Antibody substitutions against an Actinomycetota serine/threonine protein phosphatase

The target is a serine/threonine protein phosphatase from Actinomycetota, or possibly one domain of it. The site spans several strands and their neighbouring loops, and the binder is an antibody Fv.

Target: MNPDWTPHRRDDGELLGWIRPEGSGWVAVDLLGHDMTEPVEWLDAEEALEARGLGWLAEKWMLEREGAAPLAVRLVEVTPERIVVKSEDFGAIDAPLRTYELGWPAPAALRLRAPEDTPLTF

Starting Fv: VH: EVQLVQSGAEVKKPGASVKVSCKASGYTFTSYLMHWVRQAPGQGLEWIGYIYPYNGETTYRRKFQGRVTMTADTSTSTVYMELSSLRSEDTAVYYCARELDPSFALDYWGQGTLVTVSS VL: DVQVTQSPSSLSASVGDRVTITCRSSQSEYIKLDEKGLSWYLHKPGKAPQLLIYEASKRASGVPDRFSGSGSGTDFTLTISSLQPEDFATYYCQQEYIDVLTFGQGTKVEIK

Modelled complex:
Amino acid sequence: MNPDWTPHRRDDGELLGWIRPEGSGWVAVDLLGHDMTEPVEWLDAEEALEARGLGWLAEKWMLEREGAAPLAVRLVEVTPERIVVKSEDFGAIDAPLRTYELGWPAPAALRLRAPEDTPLTF
Amino acid sequence: EVQLVQSGAEVKKPGASVKVSCKASGYTFTSYLMHWVRQAPGQGLEWIGYIYPYNGETTYRRKFQGRVTMTADTSTSTVYMELSSLRSEDTAVYYCARELDPSFALDYWGQGTLVTVSS
Amino acid sequence: DVQVTQSPSSLSASVGDRVTITCRSSQSEYIKLDEKGLSWYLHKPGKAPQLLIYEASKRASGVPDRFSGSGSGTDFTLTISSLQPEDFATYYCQQEYIDVLTFGQGTKVEIK
Repeated sequence: MNPDWTPHRRDDGELLGWIRPEGSGWVAVDLLGHDMTEPVEWLDAEEALEARGLGWLAEKWMLEREGAAPLAVRLVEVTPERIVVKSEDFGAIDAPLRTYELGWPAPAALRLRAPEDTPLTF
Repeated sequence: EVQLVQSGAEVKKPGASVKVSCKASGYTFTSYLMHWVRQAPGQGLEWIGYIYPYNGETTYRRKFQGRVTMTADTSTSTVYMELSSLRSEDTAVYYCARELDPSFALDYWGQGTLVTVSS
Repeated sequence: DVQVTQSPSSLSASVGDRVTITCRSSQSEYIKLDEKGLSWYLHKPGKAPQLLIYEASKRASGVPDRFSGSGSGTDFTLTISSLQPEDFATYYCQQEYIDVLTFGQGTKVEIK
């Protein structure tokens, strides 16, 4: 982790992301390692992280693949060392699922599910 | 004992469709992915896709997307693969194969179904 | 997408020989490939393929211990320590990548 990045935590101690310097301003960086803002004032960067919270990590995600249609996944681990996803289990406790380790920051292949993706009905 | 028994050989003309069946026995049908793999004469093995019989979810190799349809009938423990708009290069032996849970290894294979596409 | 290349494409050997076959997957831009997605198969004309090794190094049920697999990342090896008459066949590796399976082009092991 770059020492110039300042972790920003919620009141309960949960990490929301980082604030990094850029020029004369500050950039909010989310838990997937992506910039959330242009360079802004410090308070605005904090407010961006607070407004986003943590709930967005539990949304539905897709992992793009060239050999087939995108795979529906869930986030299992999110750290600066790695991101781990698991294929959607569709309610089956012993489903034949795999986990996949991605780098950090998250690659563009990992994206939120969009309305045009095939609906998950389970 | 796990067994996968496939339907018999087919001869088709270009542009037609073929539907190959694979009847499973000796294990819990809905707990394992079922894959389809083919081998054209003089060629290697080529993966086509899979179906998860529990819910009917499929994944197809992109080159077959739009021409292949896999379905499962849980009442008969049977998977079907239908390939449409047949061409001469689709001539091959088609295999169903069960995935070893939880790996993506294929531990039991059907006997193969020869599909011949000729004018 | 992951490309899978076997080496050699063919070889000639005698009963009792040690045979080594390699499998190399192209590097994934997004996913760390690992041993869990790598399998080896034996295939004879007129018969269904037979699983030999899964998860790079684990022998499938009923596979003799002369077959062993090793490797990690993108480089894997199948070794037959003492070739038997029934081992003359074509061998395939298979790499899994985000639920997509890709077979190597095959290695034909022929009697010398």

All structures and binding outcomes here are computed, and none is measured. H: and L: mark the antibody's heavy and light chains, each numbered sequentially, while target residues have no prefix.

In the starting model, the heavy chain covers A92, A95 and P96, with H:F104 against R98. The light chain lays L:I98 across L63, R65 and L71 and hydrogen-bonds to Y100. Each mutant is built on the current lead, initially this Fv, and compared with it.

H:N55->I is favored by the calculation and becomes the current lead. In CDR-H2, the asparagine rests against F122, whereas the isoleucine meets F90. A hydrophobic side chain probably suits this aromatic corner, enough to offset a lost backbone hydrogen bond between L:K32 and E101.

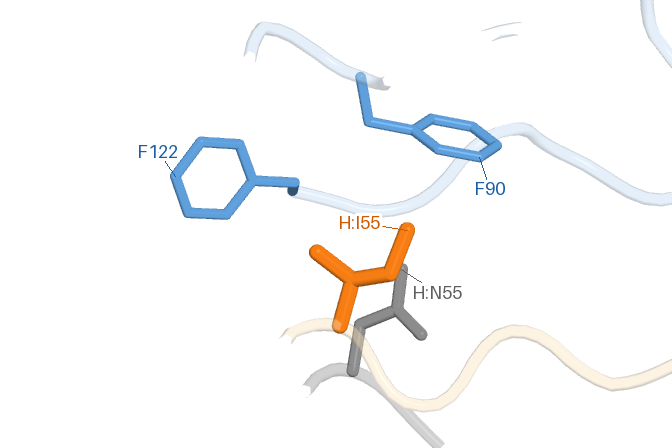
H:N55->I near F90 and F122, with the old side chain gray, the new one orange and target residues blue. Dashes in these pictures mark polar contacts in a single prediction; the description keeps to bonds found in a majority of the models.

L:K36->W/L:I98->Y is far inferior by the score. In the lead, L:K36 of CDR-L1 has no persistent contact, while L:I98 of CDR-L3 fits against L63, R65 and L71. The mutant cannot be placed reliably on the target. Either bulky ring might disrupt the fit, and their effects cannot be separated.

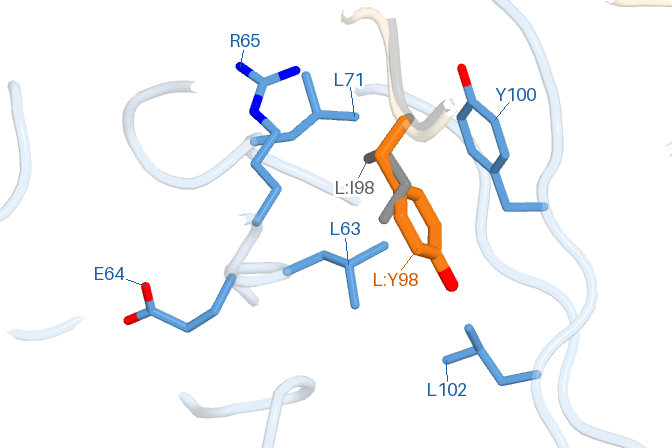
L:I98->Y superposed on the earlier pose, among L63, R65, L71 and Y100.

L:Y30->N is disfavored by the calculation. The CDR-L1 tyrosine lies against P107 and A109, but asparagine only grazes L102 and P107, and L:D99 also loses contact with L71. A small amide seems a poor replacement for a ring on this nonpolar patch.

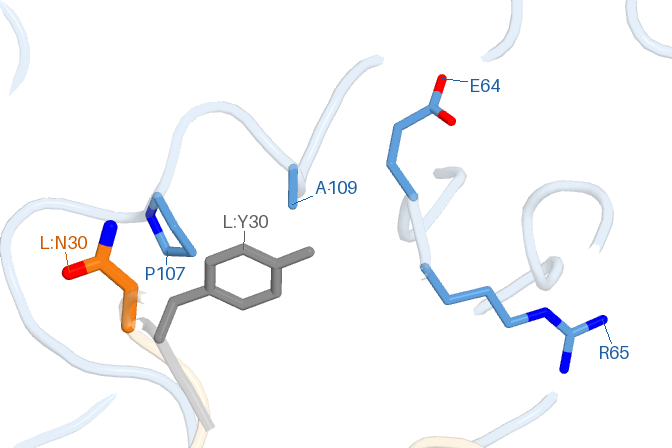
L:Y30->N with E64, R65, P107 and A109.

L:G37->D comes out inferior by the score. The CDR-L1 glycine makes no lasting contact, while the aspartate forms salt bridges with R74 and K86. The antibody docks differently, however, so these bridges belong to another arrangement and do not simply add to the existing interface.

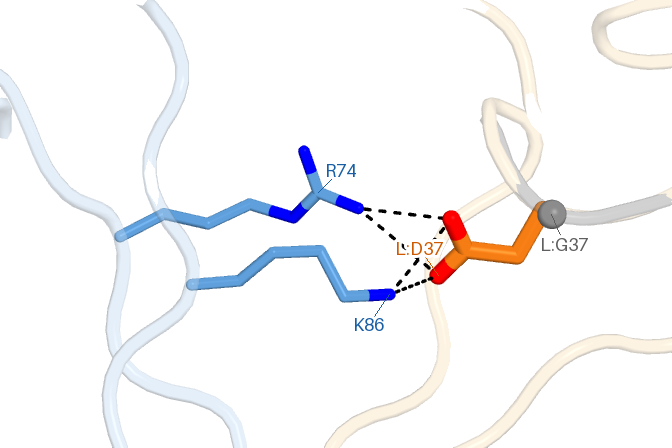
L:G37->D with R74 and K86, the earlier binder superposed on the mutant's pose.

H:E57->G/L:D99->G is superior by the score, and both substitutions carry forward. H:E57 in CDR-H2 gives up its contact with F90, leaving a glycine that skims L120 and F122. In CDR-L3, L:G99 keeps the backbone hydrogen bond to Y100 but lacks the aspartate's side-chain bond and its L71 contact. Meanwhile, H:L33 and H:Y50 close against F122, and H:Y50 hydrogen-bonds to its backbone. Removing side chains may let the heavy chain settle there, though neither glycine can be credited alone.

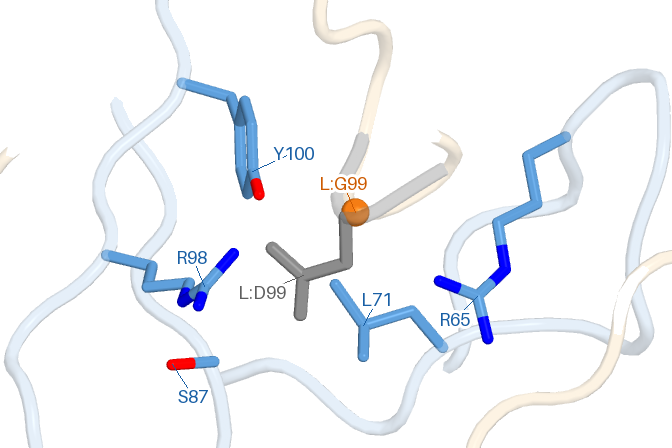
L:D99->G with R65, L71, S87, R98 and Y100.

The calculation disfavors H:F104->D/L:G99->D. In CDR-H3, a ring lying against R98 gives way to a salt bridge. L:D99 recovers its side-chain bond to Y100, and L:E96 also pairs with R98. These polar gains may not repay the cost of stripping water from two carboxylates, but the share of each is unknown.

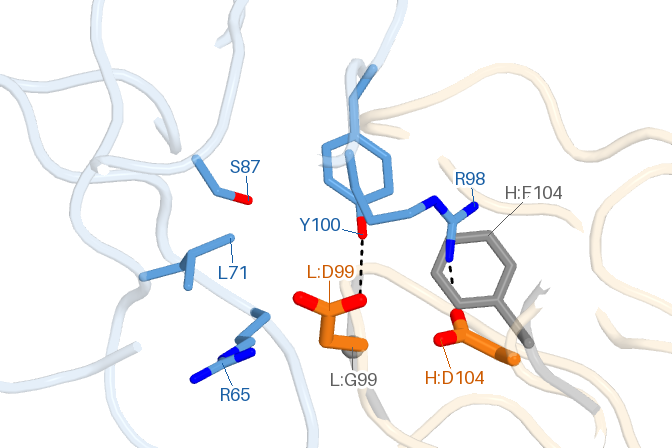
H:F104->D/L:G99->D with R65, L71, R98 and Y100.

H:Y52->F/L:V100->D is inferior by the score. The CDR-H2 ring still contacts A92, A95, P96 and F122, but without its hydroxyl it loses the hydrogen bond to the A95 backbone. The CDR-L3 aspartate, like the valine, only brushes the R65–A68 loop. Polar contacts appear elsewhere, while H:T58 loses its backbone bond to F122. The missing bonds or the new charge near E66 could be responsible.

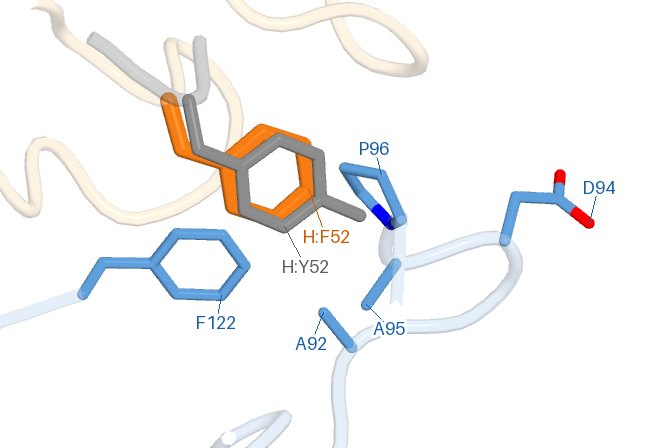
H:Y52->F with A92, D94, A95, P96 and F122.

L:I98->R is strongly disfavored by the calculation. The isoleucine nestles among L63, R65, L71 and Y100, with its backbone hydrogen-bonded to R65. With arginine, no dependable binding mode emerges. A long cation is probably ill suited to a largely hydrophobic patch bordered by another arginine.

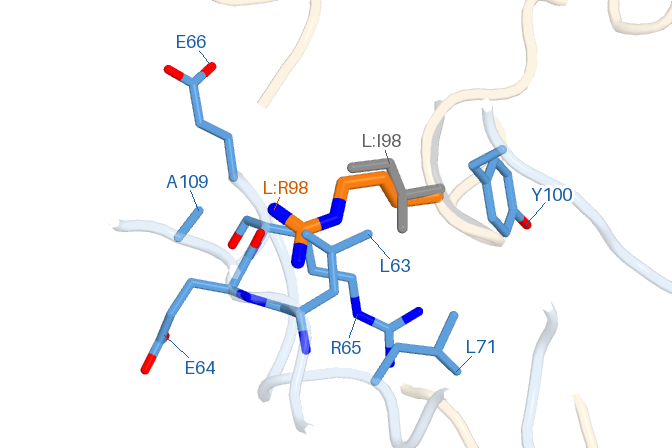
L:I98->R superposed on the earlier pose, among L63, R65, L71 and Y100.

H:I55->Y/L:I98->F is about level by the score, so the current lead stays. H:Y55 retains the F90 and F122 contacts, adds D89 and L120, and hydrogen-bonds to the backbones of E88 and T121. L:F98 keeps most of the isoleucine's partners, exchanging L71 for L102. Losses elsewhere may cancel the gains, as H:Y52 leaves A92, L:I31 leaves L102, and H:T58 loses a backbone bond to L120. At least in this pairing, a ring can replace L:I98.

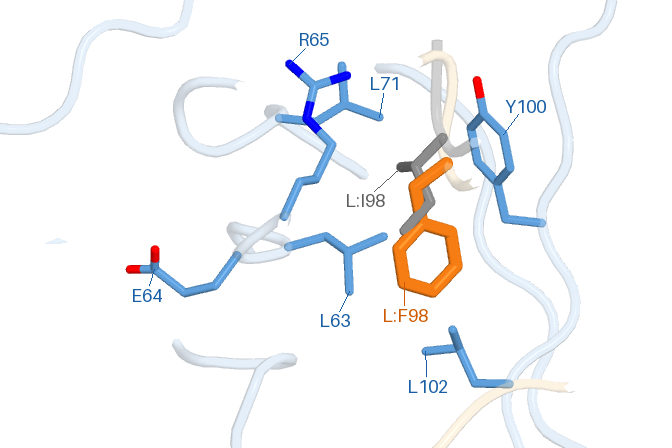
L:I98->F with L63, R65, L71, Y100 and L102.

By the score, H:Y54->L/L:V100->N is far inferior. The CDR-H2 tyrosine covers A92, which leucine hardly reaches. Asparagine replaces the valine's glancing contacts with a hydrogen bond to the E66 backbone, and the backbone bond between H:T58 and F122 disappears. Poorer coverage of A92 may contribute, but the contacts do not clearly explain so large a drop.

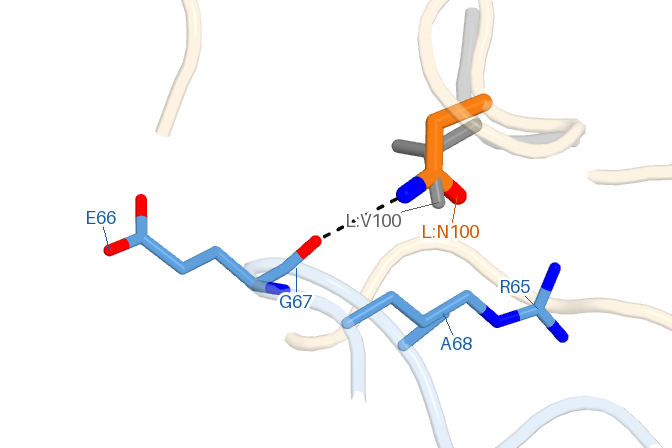
L:V100->N beside R65, E66, G67 and A68.

H:F104->R is neither favored nor disfavored by the calculation and is not kept. Where phenylalanine leans on R98, arginine brings a like charge close and hydrogen-bonds to the T99 backbone. That bond may offset the repulsion. H:T58 again loses its bond to F122, suggesting that this loss need not be costly.

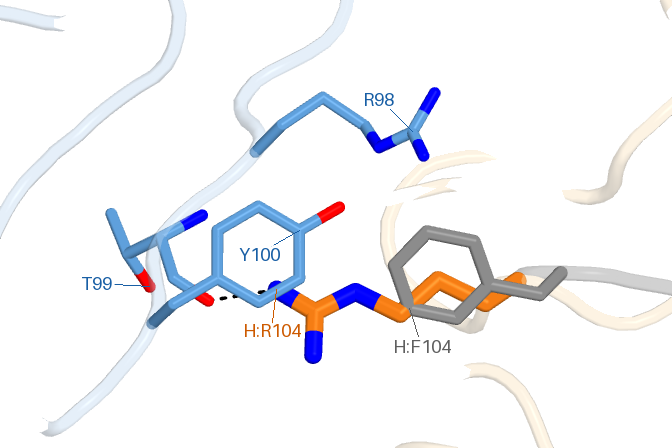
H:F104->R with R98, T99 and Y100.

L:L101->F is superior by the score and joins the current lead. The CDR-L3 leucine has no stable target contact, and phenylalanine only just reaches R98, while H:Y52 loses A92 and L:I98 loses L71. These contacts do not explain the gain. The ring might improve packing within the antibody itself.

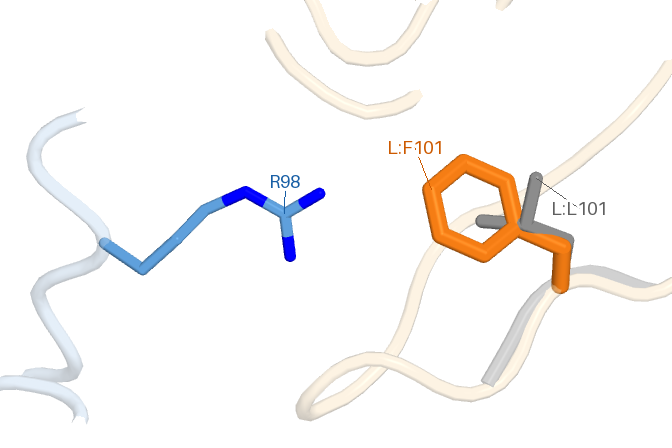
L:L101->F with R98.

The calculation heavily disfavors H:L33->E. This CDR-H1 position contacts P96 and F122 with either side chain. Glutamate adds a salt bridge to R98, and H:I55 gains contact with F122. Burying a carboxylate between proline and phenylalanine probably costs much more than the bridge returns.

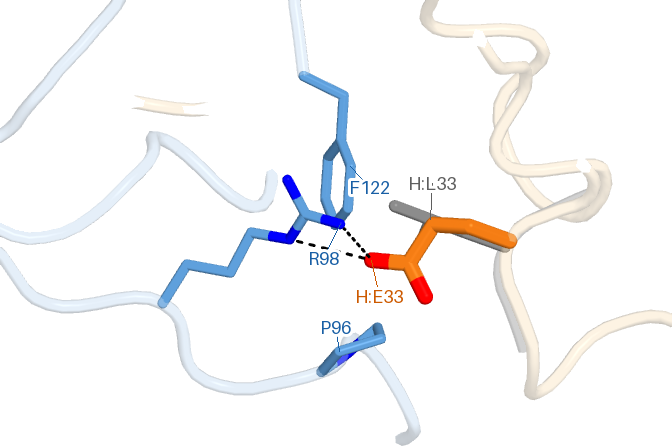
H:L33->E with P96, R98 and F122.

H:Y50->I/H:D101->I is inferior by the score. The CDR-H2 tyrosine lies against F122 and hydrogen-bonds to both its backbone and R98, whereas isoleucine keeps only a faint contact with R98. In CDR-H3, either side chain meets P96, and elsewhere L:I98 regains L71. Losing the tyrosine looks the likelier cause, although it is not tested alone.

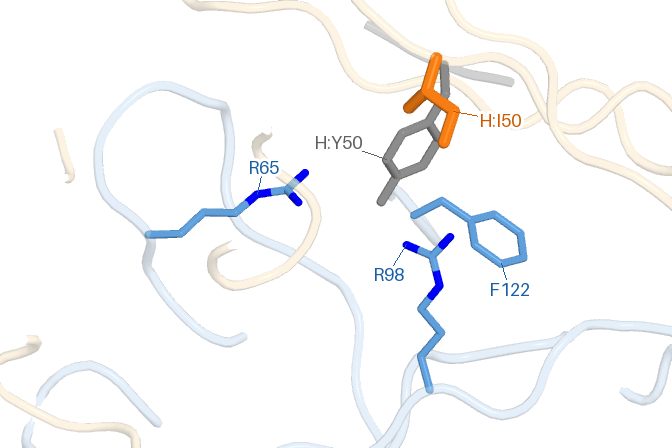
H:Y50->I with R65, R98 and F122.

The best design overall carries H:N55->I/H:E57->G/L:D99->G/L:L101->F. It is far superior to the start by the score, and its interface is predicted with confidence.

Final Fv: VH: EVQLVQSGAEVKKPGASVKVSCKASGYTFTSYLMHWVRQAPGQGLEWIGYIYPYIGGTTYRRKFQGRVTMTADTSTSTVYMELSSLRSEDTAVYYCARELDPSFALDYWGQGTLVTVSS VL: DVQVTQSPSSLSASVGDRVTITCRSSQSEYIKLDEKGLSWYLHKPGKAPQLLIYEASKRASGVPDRFSGSGSGTDFTLTISSLQPEDFATYYCQQEYIGVFTFGQGTKVEIK

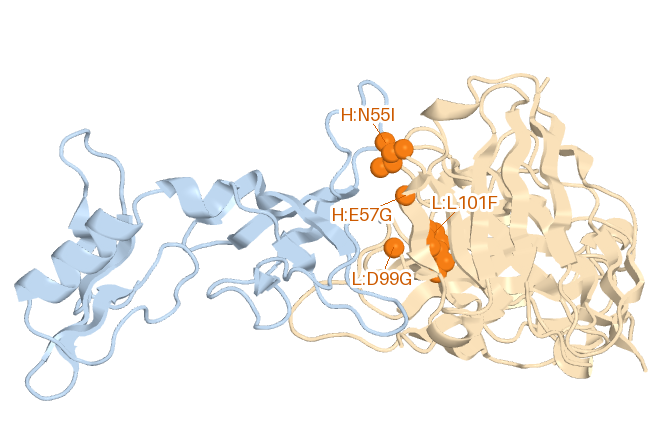
The final complex, with the target pale blue, the binder pale orange and side chains that differ from the start as orange spheres.

The predictions favor a hydrophobic and aromatic heavy-chain surface over F90, A92, P96 and F122, supplied by H:L33, H:Y50, H:Y52, H:Y54 and H:I55, with H:Y50 and H:Y52 also bonding to target backbone. On the light chain, they favor the L:Y30 ring against P107 and A109, and a nonpolar residue such as L:I98 against L63, R65 and Y100. They also prefer L:F101 at the margin of the interface, and H:G57 and L:G99 as a pair.

The main things to avoid are charge in place of H:L33 or L:I98 and smaller replacements for the contacting tyrosines. H:F104 tolerates arginine, but extra acids deserve caution: every mutant that introduces one into a salt bridge, whether with R98 or with R74 and K86, is predicted to bind less well.